# Redesigning an Antibody Fv Against a DUF3791 Domain-Containing Protein

The target is a DUF3791 domain-containing protein from Clostridia.

Target sequence: MINEKEMDFVVYCVENLANYINEDSVKVFDLLDENELIEGYILKFYDILHTQGKVWIVEDLVEQLEKSGCDEYVSK

Starting antibody, heavy chain (H:) and light chain (L:), each numbered sequentially: VH: EVQLVQSGAEVKKPGESLKISCKGSGYTFTKHGIGWVRQMPGKGLEWMGVILPGISDTRYSPSFQGQVTISADKSISTAYLQWSSLKASDTAMYYCARVYHDDDVIGDGLLYDVWGKGTTVTVSS VL: QSVLTQPPSASGTPGQRVTISCSGSSSNIGSNYVYWYQQLPGTAPKLFIYRNNERPSGVPDRFSGSKSGTSASLAISGLRSEDEADYYCAADDDDVPSLVFGTGTKVTVL

Co-folded model of the target and the binder:
């Protein structure tokens, strides 16, 4: 069961990534979820990830998506 | 008590390699990042980079990318800073510091709550 | 490397208020939390202010932080001789996904 703090962090990641790539937040959530990054990365490593600033998180998530073959978000 | 214990002072010659250490104790090492900060004699603080041992991720300041290697050994709760070939301009005090961890706060950034006492590195010809 | 600009020095007599400025940009102070560190002579830095204006346990309430726009300020009210130290602001920088320190301010108690 995801607690409130973990849910807030998922929202933080999705919103900041959506702003960075100029995309709809729902589409960004679906993209992350389809690549197993919500549960398999963001939540799995919550303890260390949640302390990091927005740019660090966004760049990290872009890198994770690249490893999953989602290269269309490499534009930066 | 949370502590970062740094390795002892080093006196080296240009061209020599060096690896200095920062051992964390009193906390869960993989829940926190460890940053490295340089302070040249009589100068201010310069951020060098950070390692997040729990996810094996390292980030460098642009000024230090390619100049040093930051690494960690989780099994002994130790972070490292190393040079393959020292220069006289590497003469400085080097601090390690722990990234703050608050389960209730998202996005604090690279906030350092605990600092080591520093390792003095002297590189002279 | 980006830096936050601080005055090189500030001074006051015991009991006075001293203010240290920290000037940055929209990519650092404008978008991120500001921290302040005190460095006593010959010692490691110590966290004095985080999240712009919060104090860790053990830091006297005569130290206060504030932030406006792309600038931040540390104020020391009731200045004491033990406050003589170097003070550094710091913030994450969105354009350089890294931490940037201020240039440092030496506070002298006259």

The structures and the binding changes below all come from a computational model that judges predicted interfaces; nothing here is measured in a laboratory.

## Round 1: H:Asp57 to Thr, H:His101 to Lys

Does the binder bind the target better with H:Asp57 to Thr and H:His101 to Lys?

Result: Yes, better, by prediction. Both mutations carry forward. In CDR-H2, H:Asp57 lies against the target's Trp56 with a like charge, Asp60, nearby; H:Thr57 only grazes Tyr41. In CDR-H3, H:His101 has slight contacts, while H:Lys101 forms a salt bridge with the target's Asp47 and rests on His50 and Thr51. Less negative and more positive charge probably suits this acidic surface, though the round cannot divide the credit.

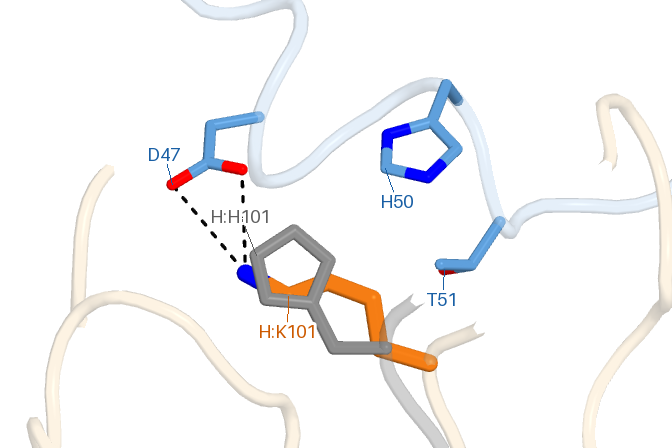
Close-up of H:His101 to Lys with target residues Asp47, His50 and Thr51; the old side chain is gray, the new one orange and the target blue. Each close-up shows one of several predicted models, with close polar atoms joined by dashes; the text goes by what most predictions agree on, which may be fewer bonds.

## Round 2: H:Gly107 to Ser, H:Leu110 to Asp

Answer with up, down, or flat: how does the variant with H:Gly107 to Ser and H:Leu110 to Asp affect binding?

Result: Down, in the model's estimate, so the running best stays. Both positions are in CDR-H3. H:Gly107 shares a backbone-to-backbone hydrogen bond with the target's His50. H:Ser107 instead lies on Tyr12, and its side chain bonds to the backbone of Gln52. H:Leu110 covers Trp56, whereas H:Asp110 has only slight contact with Gln52. H:Arg59 also loses its salt bridges with Asp60 and Glu63. The new serine contacts may not repay these losses, but the two mutations are not separated.

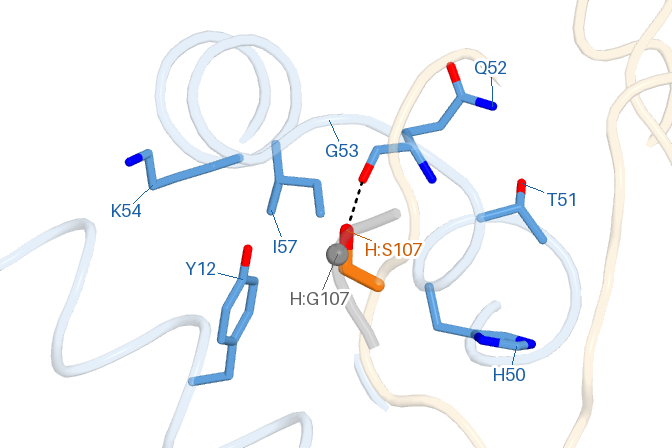
Close-up of H:Gly107 to Ser, with target residues including Tyr12, His50, Thr51 and Gln52.

## Round 3: H:Asp104 to Pro, H:Gly107 to Asp

Would you please tell me where the variant with H:Asp104 to Pro and H:Gly107 to Asp stands relative to the running best in terms of binding the target?

Result: Far behind the running best, as predicted; neither mutation is kept. In CDR-H3, H:Asp104 makes a salt bridge with the target's Lys5. H:Pro104 has no charge to offer that lysine and settles on Phe9 and His50. H:Asp107 has no lasting contact, so the glycine's backbone bond to His50 is gone. The whole modelled pose shifts too, which makes it hard to pin the drop on either mutation.

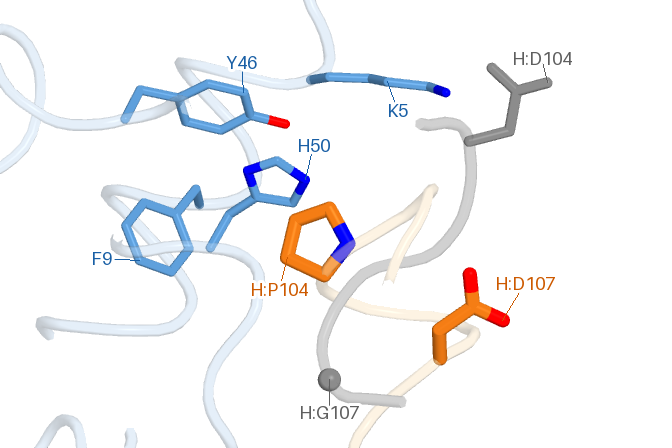
Close-up of H:Asp104 to Pro and H:Gly107 to Asp, the old binder laid onto the new pose, with target residues Lys5, Phe9, Tyr46 and His50.

## Round 4: H:Val99 to Ala, H:Asp102 to Phe, L:Ser98 to Ala

Tell me whether H:Val99 to Ala, H:Asp102 to Phe and L:Ser98 to Ala together affect how the binder binds the target.

Result: It seems to: predicted binding weakens greatly, and the running best is unchanged. H:Val99 in CDR-H3 and L:Ser98 in CDR-L3 touch the target only lightly, and their alanines offer no more. At H:Asp102, also in CDR-H3, the backbone bonds to the target's His50; H:Phe102 has no steady contact. The backbone bonds from H:Gly107 to His50 and H:Asp108 to Thr51 vanish as well. A bulky aromatic at 102 may disturb the loop, but three mutations changed at once.

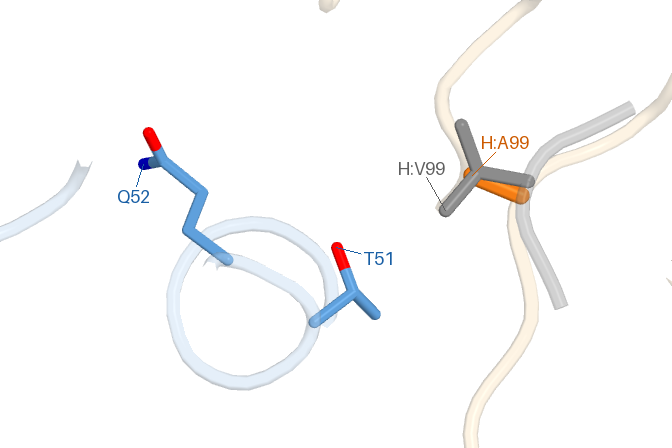
Close-up of H:Val99 to Ala, with target residues Thr51 and Gln52.

## Round 5: H:Asp103 to Glu, H:Leu110 to Asp

Does the binder bind the target better with H:Asp103 to Glu and H:Leu110 to Asp?

Result: Yes, better, according to the model, and both mutations join the running best. The direct contacts in CDR-H3 do not readily explain it. H:Glu103 keeps a negative charge near the target's Asp47, just as H:Asp103 did, and H:Asp110 gives up leucine's packing on Trp56 for a slight touch on Gln52. The one listed gain is at H:Lys101, whose side chain now also bonds to the backbone of Asp47. H:Asp110, seen in the losing second round, is evidently tolerated in this company.

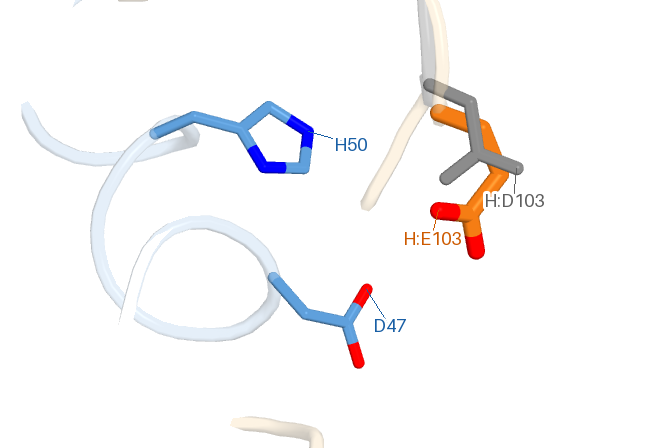
Close-up of H:Asp103 to Glu, with target residues Asp47 and His50.

## Round 6: H:Glu103 to Thr, H:Ile106 to Glu

Answer with up, down, or flat: how does the variant with H:Glu103 to Thr and H:Ile106 to Glu affect binding?

Result: Down, and by a large margin in the prediction; the running best stands. H:Ile106, in CDR-H3, nestles against the target's Asp8, Phe9 and Tyr12. H:Glu106 keeps only Phe9, and a charged side chain is probably a poor match for a largely aromatic site with an aspartate beside it. H:Thr103 removes the like charge near Asp47, yet H:Lys101 loses both its bonds to that residue, so no relief shows.

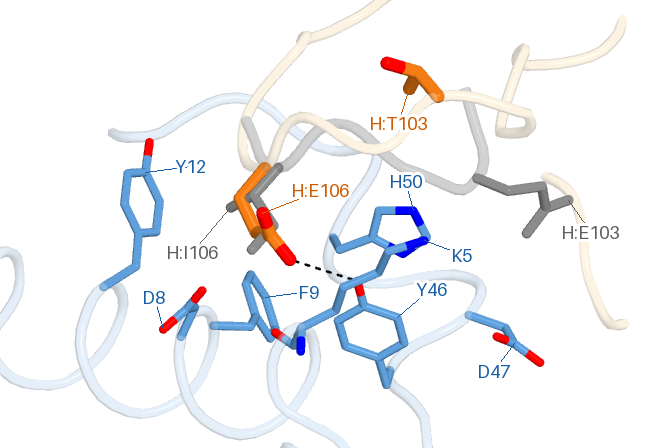
Close-up of H:Ile106 to Glu and H:Glu103 to Thr, with target residues including Asp8, Phe9, Tyr12 and Asp47.

## Round 7: H:Leu52 to Phe, L:Asn32 to His

Would you please tell me where the variant with H:Leu52 to Phe and L:Asn32 to His stands relative to the running best in terms of binding the target?

Result: Behind the running best, on the model's reckoning, so neither mutation is adopted. In CDR-H2, H:Leu52 rests on the target's Ile48 and Gln52; H:Phe52 keeps both and adds Trp56. In CDR-L1, L:Asn32 has a faint contact with Lys54 that L:His32 lacks. Meanwhile H:Lys31 and H:Lys101 both lose their salt bridges with Asp47. The larger ring may gain local packing at the expense of those charge pairs.

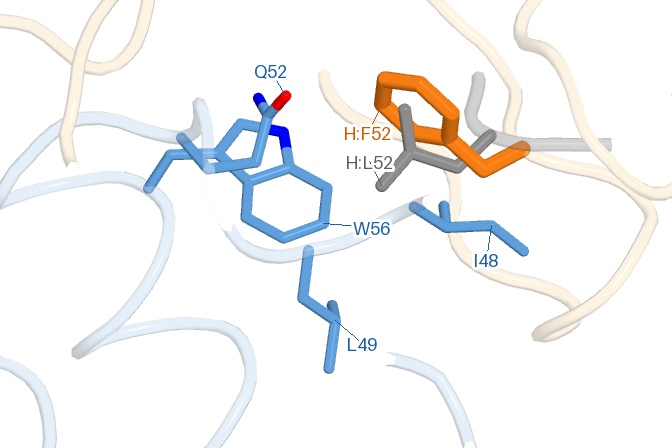
Close-up of H:Leu52 to Phe, with target residues Ile48, Leu49, Gln52 and Trp56.

## Round 8: H:Leu52 to Pro, H:Val105 to Ile, L:Asp94 to Ser

Tell me whether H:Leu52 to Pro, H:Val105 to Ile and L:Asp94 to Ser together affect how the binder binds the target.

Result: It seems to: binding weakens sharply in the prediction, and all three mutations are dropped. H:Pro52 in CDR-H2 holds Ile48 but loses Gln52. H:Ile105 in CDR-H3 loses valine's light touch on His50. In CDR-L3, L:Asp94 pairs with the target's Lys54 through a salt bridge, which uncharged L:Ser94 cannot replace. That lost pairing is a likely contributor, but H:Lys31 and H:Lys101 also part from Asp47.

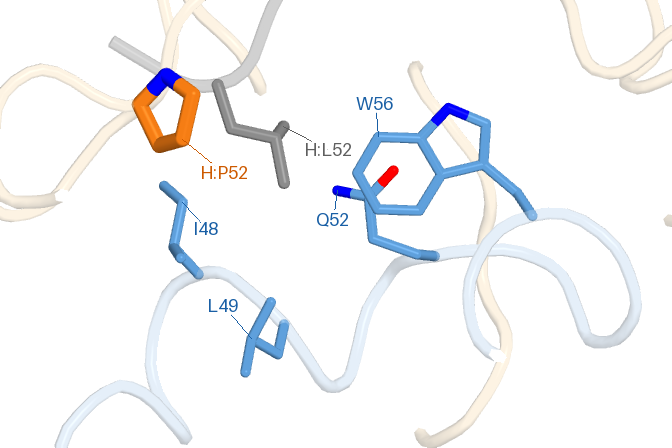
Close-up of H:Leu52 to Pro, with target residues Ile48, Leu49, Gln52 and Trp56.

## Round 9: H:Arg59 to Ala, H:Gly109 to Pro

Does the binder bind the target better with H:Arg59 to Ala and H:Gly109 to Pro?

Result: No, much worse, the model predicts, and the running best is kept. H:Arg59 in CDR-H2 lies on the target's Trp56, and the smaller H:Ala59 still reaches it. In CDR-H3, H:Gly109 shares a backbone-to-backbone hydrogen bond with Thr51; H:Pro109 trades it for packing on Gln52 and Gly53. Losing that bond probably hurts, as may the loss of arginine's positive charge near acidic residues. H:Lys101 also loses its bonds to Asp47.

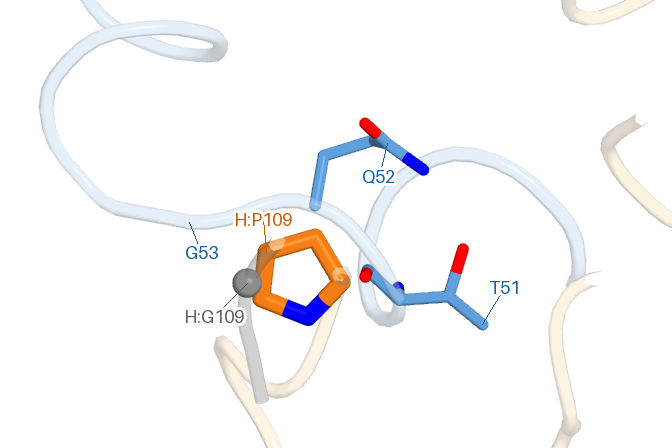
Close-up of H:Gly109 to Pro, with target residues Thr51, Gln52 and Gly53.

## Round 10: H:Thr57 to Arg, H:Arg59 to Tyr, H:Tyr100 to Trp

Answer with up, down, or flat: how does the variant with H:Thr57 to Arg, H:Arg59 to Tyr and H:Tyr100 to Trp affect binding?

Result: Down, by prediction, and nothing carries forward. On paper CDR-H2 looks richer: H:Arg57 forms salt bridges with the target's Asp60 and Glu63, and H:Tyr59 stays on Trp56 while bonding to Asp60. H:Trp100, in CDR-H3, touches Thr51 as lightly as tyrosine did. Against this, H:Arg57 sits near the like charge of Lys67, and H:Lys101 loses its bond to the Asp47 backbone. These contacts do not fully account for the drop.

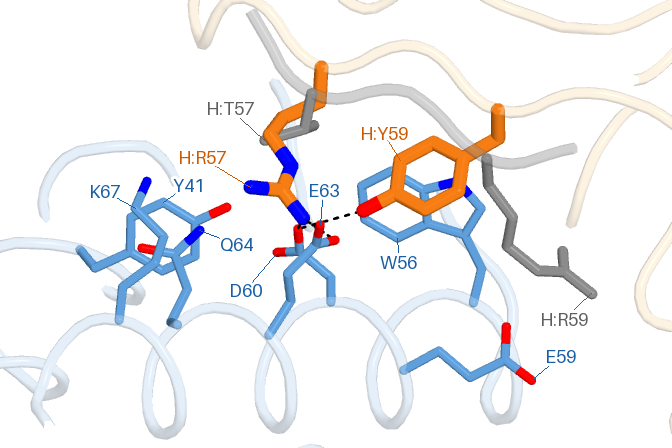
Close-up of H:Arg59 to Tyr and H:Thr57 to Arg, with target residues including Trp56, Asp60, Glu63 and Lys67.

## Round 11: H:Thr57 to Ile, H:Ile106 to Pro

Would you please tell me where the variant with H:Thr57 to Ile and H:Ile106 to Pro stands relative to the running best in terms of binding the target?

Result: Far behind the running best in the model, which therefore stays put. H:Ile57 in CDR-H2 gains packing on the target's Trp56, where threonine only skims Tyr41 and Asp60. In CDR-H3, H:Pro106 keeps Phe9 but abandons Asp8 and Tyr12. Proline probably fills this site less well than isoleucine. H:Lys101 also loses its bonds to Asp47, and H:Asp108 its backbone bond with Thr51.

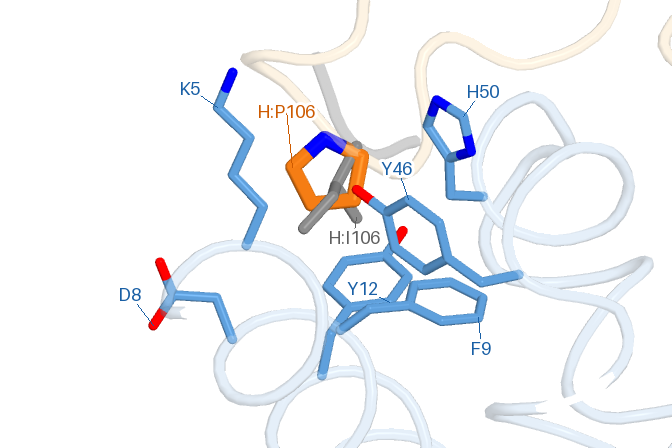
Close-up of H:Ile106 to Pro, with target residues including Asp8, Phe9, Tyr12 and His50.

## Round 12: H:Gly54 to Leu, H:Ile106 to Leu

Tell me whether H:Gly54 to Leu and H:Ile106 to Leu together affect how the binder binds the target.

Result: It seems to: predicted binding weakens, and both mutations are set aside. H:Leu106 in CDR-H3 keeps isoleucine's contacts with the target's Asp8, Phe9 and Tyr12 and adds His50. H:Leu54 in CDR-H2 packs on Phe45, where glycine only grazes Ile48. Yet H:Ile55 loses Leu49, and H:Lys31 loses its salt bridge with Asp47. The bulk added at 54 may crowd its neighbors, though this round cannot prove it.

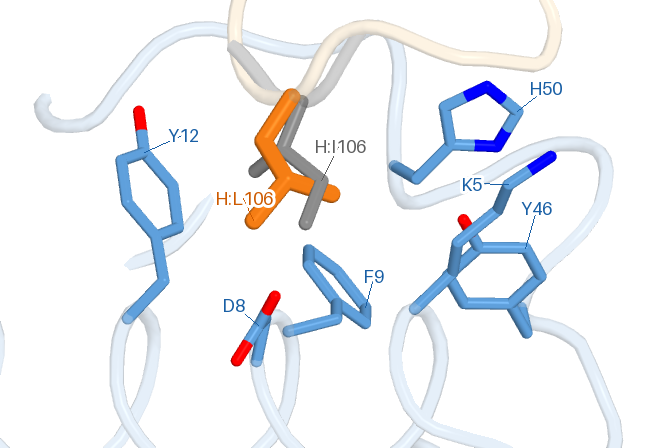
Close-up of H:Ile106 to Leu, with target residues including Asp8, Phe9, Tyr12 and His50.

## Round 13: H:Lys101 to His, H:Gly107 to Leu

Does the binder bind the target better with H:Lys101 to His and H:Gly107 to Leu?

Result: No, far worse, in the model's view, so the running best holds. Both changes are in CDR-H3. H:His101 still hydrogen-bonds to the target's Asp47 and rests on His50 and Thr51, but the lysine's salt bridge is gone. H:Leu107 keeps the backbone bond with His50 and packs on Thr51. The backbone bonds of H:Asp108 and H:Gly109 with Thr51 disappear, perhaps because leucine's bulk strains the loop.

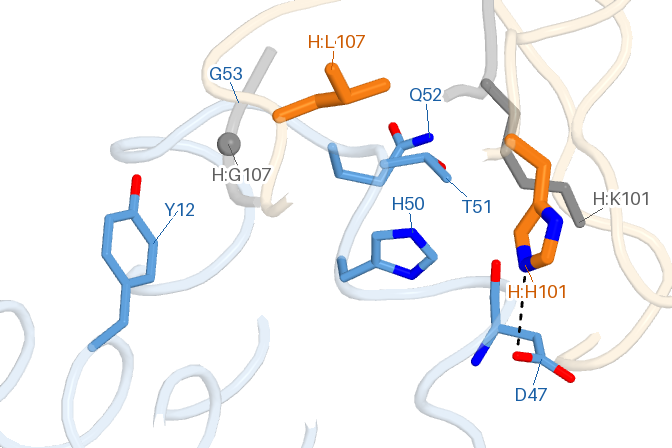
Close-up of H:Lys101 to His and H:Gly107 to Leu, with target residues including Asp47, His50 and Thr51.

## Round 14: H:Leu52 to Met, H:Pro53 to Val, H:Ile55 to Ala

Answer with up, down, or flat: how does the variant with H:Leu52 to Met, H:Pro53 to Val and H:Ile55 to Ala affect binding?

Result: Up, by prediction, and all three CDR-H2 mutations enter the running best. H:Met52 keeps leucine's contacts with the target's Ile48 and Gln52. H:Val53 adds a slight touch on Ile48 where proline had no steady contact. H:Ala55 keeps Phe45 and Leu49 but gives up Ile48. H:Thr57 now hydrogen-bonds to Asp60. The smaller alanine may let the loop settle more closely, but the gain belongs to the trio.

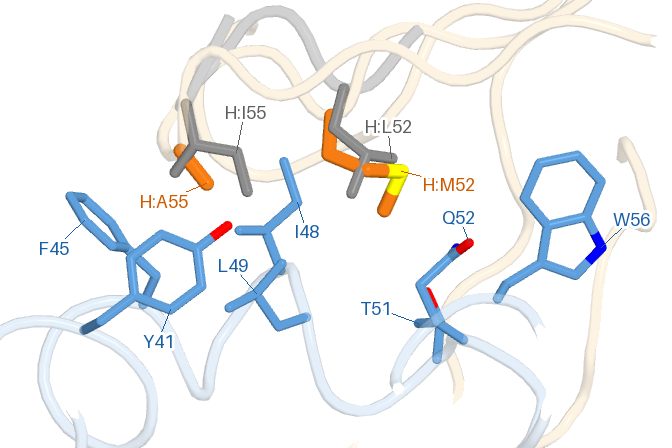
Close-up of H:Ile55 to Ala and H:Leu52 to Met, with target residues including Phe45, Ile48, Leu49 and Gln52.

## Round 15: H:Gly54 to Ile, H:Gly107 to His, L:Asp92 to Leu

Would you please tell me where the variant with H:Gly54 to Ile, H:Gly107 to His and L:Asp92 to Leu stands relative to the running best in terms of binding the target?

Result: Far behind the running best, the model predicts, and none of the three is kept. Beforehand, H:Gly54 in CDR-H2 lightly touches the target's Phe45 and Ile48, H:Gly107 in CDR-H3 holds its backbone bond with His50, and L:Asp92 in CDR-L3 has no steady contact. The model cannot place the mutated binder reliably, so there are no new contacts to interpret. Larger side chains at two glycines are a plausible cause, not an established one.

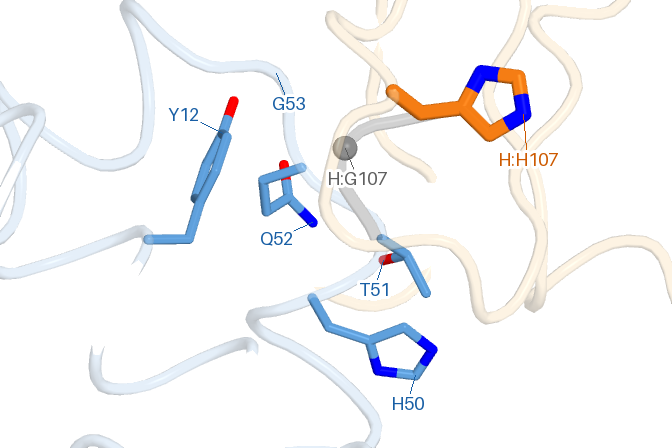
Close-up of H:Gly107 to His, with target residues Tyr12, His50, Thr51, Gln52 and Gly53.

## Round 16: L:Ser31 to Pro, L:Leu99 to Ile

Tell me whether L:Ser31 to Pro and L:Leu99 to Ile together affect how the binder binds the target.

Result: It seems to: binding weakens in the prediction, and the running best remains. L:Ser31 in CDR-L1 lightly touches the target's Lys54, and L:Pro31 loses even that. L:Leu99 in CDR-L3 has no steady contact before or after its change to isoleucine. Nearby, L:Asp94 loses its packing on Val55, while H:Asp110 gains a hydrogen bond to Gln52. These small shifts explain the result only in part.

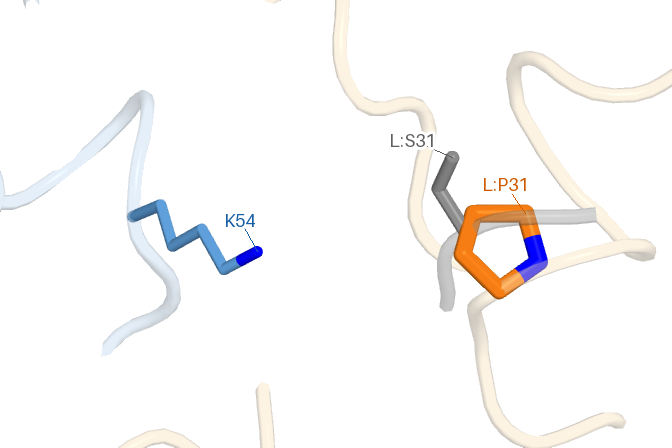
Close-up of L:Ser31 to Pro, with target residue Lys54.

## Round 17: H:Asp102 to Tyr, L:Ser98 to Val

Does the binder bind the target better with H:Asp102 to Tyr and L:Ser98 to Val?

Result: No, far worse, by prediction, and neither mutation is retained. H:Asp102 in CDR-H3 bonds through its backbone to the target's His50; H:Tyr102 has no steady contact. L:Val98 in CDR-L3 grazes Trp56 just as serine did. H:Arg59 gains contacts with Glu59 and Asp60, but they do not compensate. As with phenylalanine in round 4, a large aromatic at 102 coincides with the loss of the backbone bond.

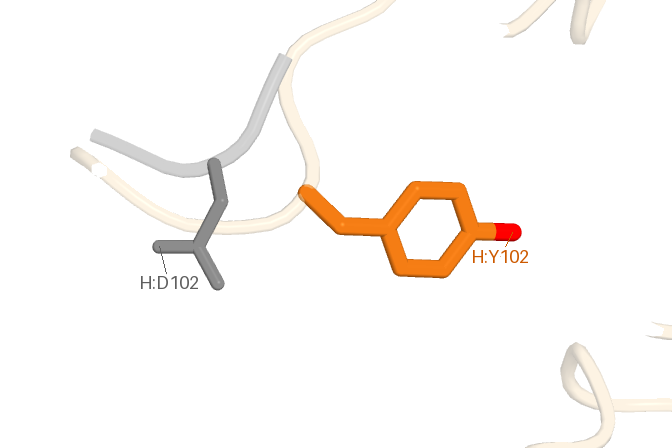
Close-up of H:Asp102 to Tyr; no target residue is close enough to be drawn.

## The Final Design

The overall best is the round 14 design, predicted to bind far better than the starting antibody. It carries H:Leu52 to Met, H:Pro53 to Val, H:Ile55 to Ala, H:Asp57 to Thr, H:His101 to Lys, H:Asp103 to Glu and H:Leu110 to Asp.

Final antibody, heavy and light chains: VH: EVQLVQSGAEVKKPGESLKISCKGSGYTFTKHGIGWVRQMPGKGLEWMGVIMVGASTTRYSPSFQGQVTISADKSISTAYLQWSSLKASDTAMYYCARVYKDEDVIGDGDLYDVWGKGTTVTVSS VL: QSVLTQPPSASGTPGQRVTISCSGSSSNIGSNYVYWYQQLPGTAPKLFIYRNNERPSGVPDRFSGSKSGTSASLAISGLRSEDEADYYCAADDDDVPSLVFGTGTKVTVL

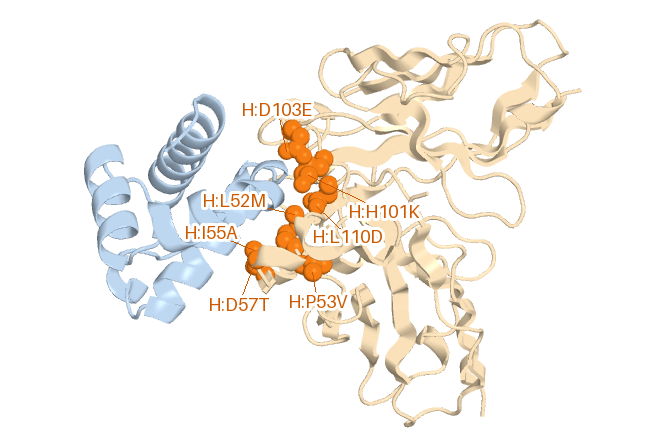
The whole final complex, target pale blue and binder pale orange, with the side chains that differ from the start as orange spheres.

## What This Target Wants From a Binder

The predictions favor a CDR-H3 that holds the target's His50 and Thr51 through its backbone. H:Asp102, H:Gly107, H:Asp108 and H:Gly109 make those bonds. Keep 107 and 109 as glycine: serine, aspartate, leucine and histidine at 107, and proline at 109, all appear in losing rounds, though always with other mutations. Avoid large aromatics at 102.

Position H:106 wants a compact, greasy side chain against Asp8, Phe9 and Tyr12. Isoleucine is the safest choice; glutamate and proline lose contacts there, while leucine keeps them and its round still falls short. Position H:101 favors lysine, whose positive charge suits the area around Asp47.

In CDR-H2, a flexible, medium-sized side chain such as leucine or methionine suits H:52, and alanine is accepted at H:55 alongside its partners. Threonine serves at H:57, where extra contacts from arginine or isoleucine did not bring a predicted gain. Arginine at H:59 remains the favored choice near Trp56 and the acidic residues.

Negative charge belongs opposite the target's lysines: H:Asp104 by Lys5 and L:Asp94 by Lys54. Above all, be wary of judging a mutation by its new contacts alone, since several rounds gain local packing and still lose predicted affinity.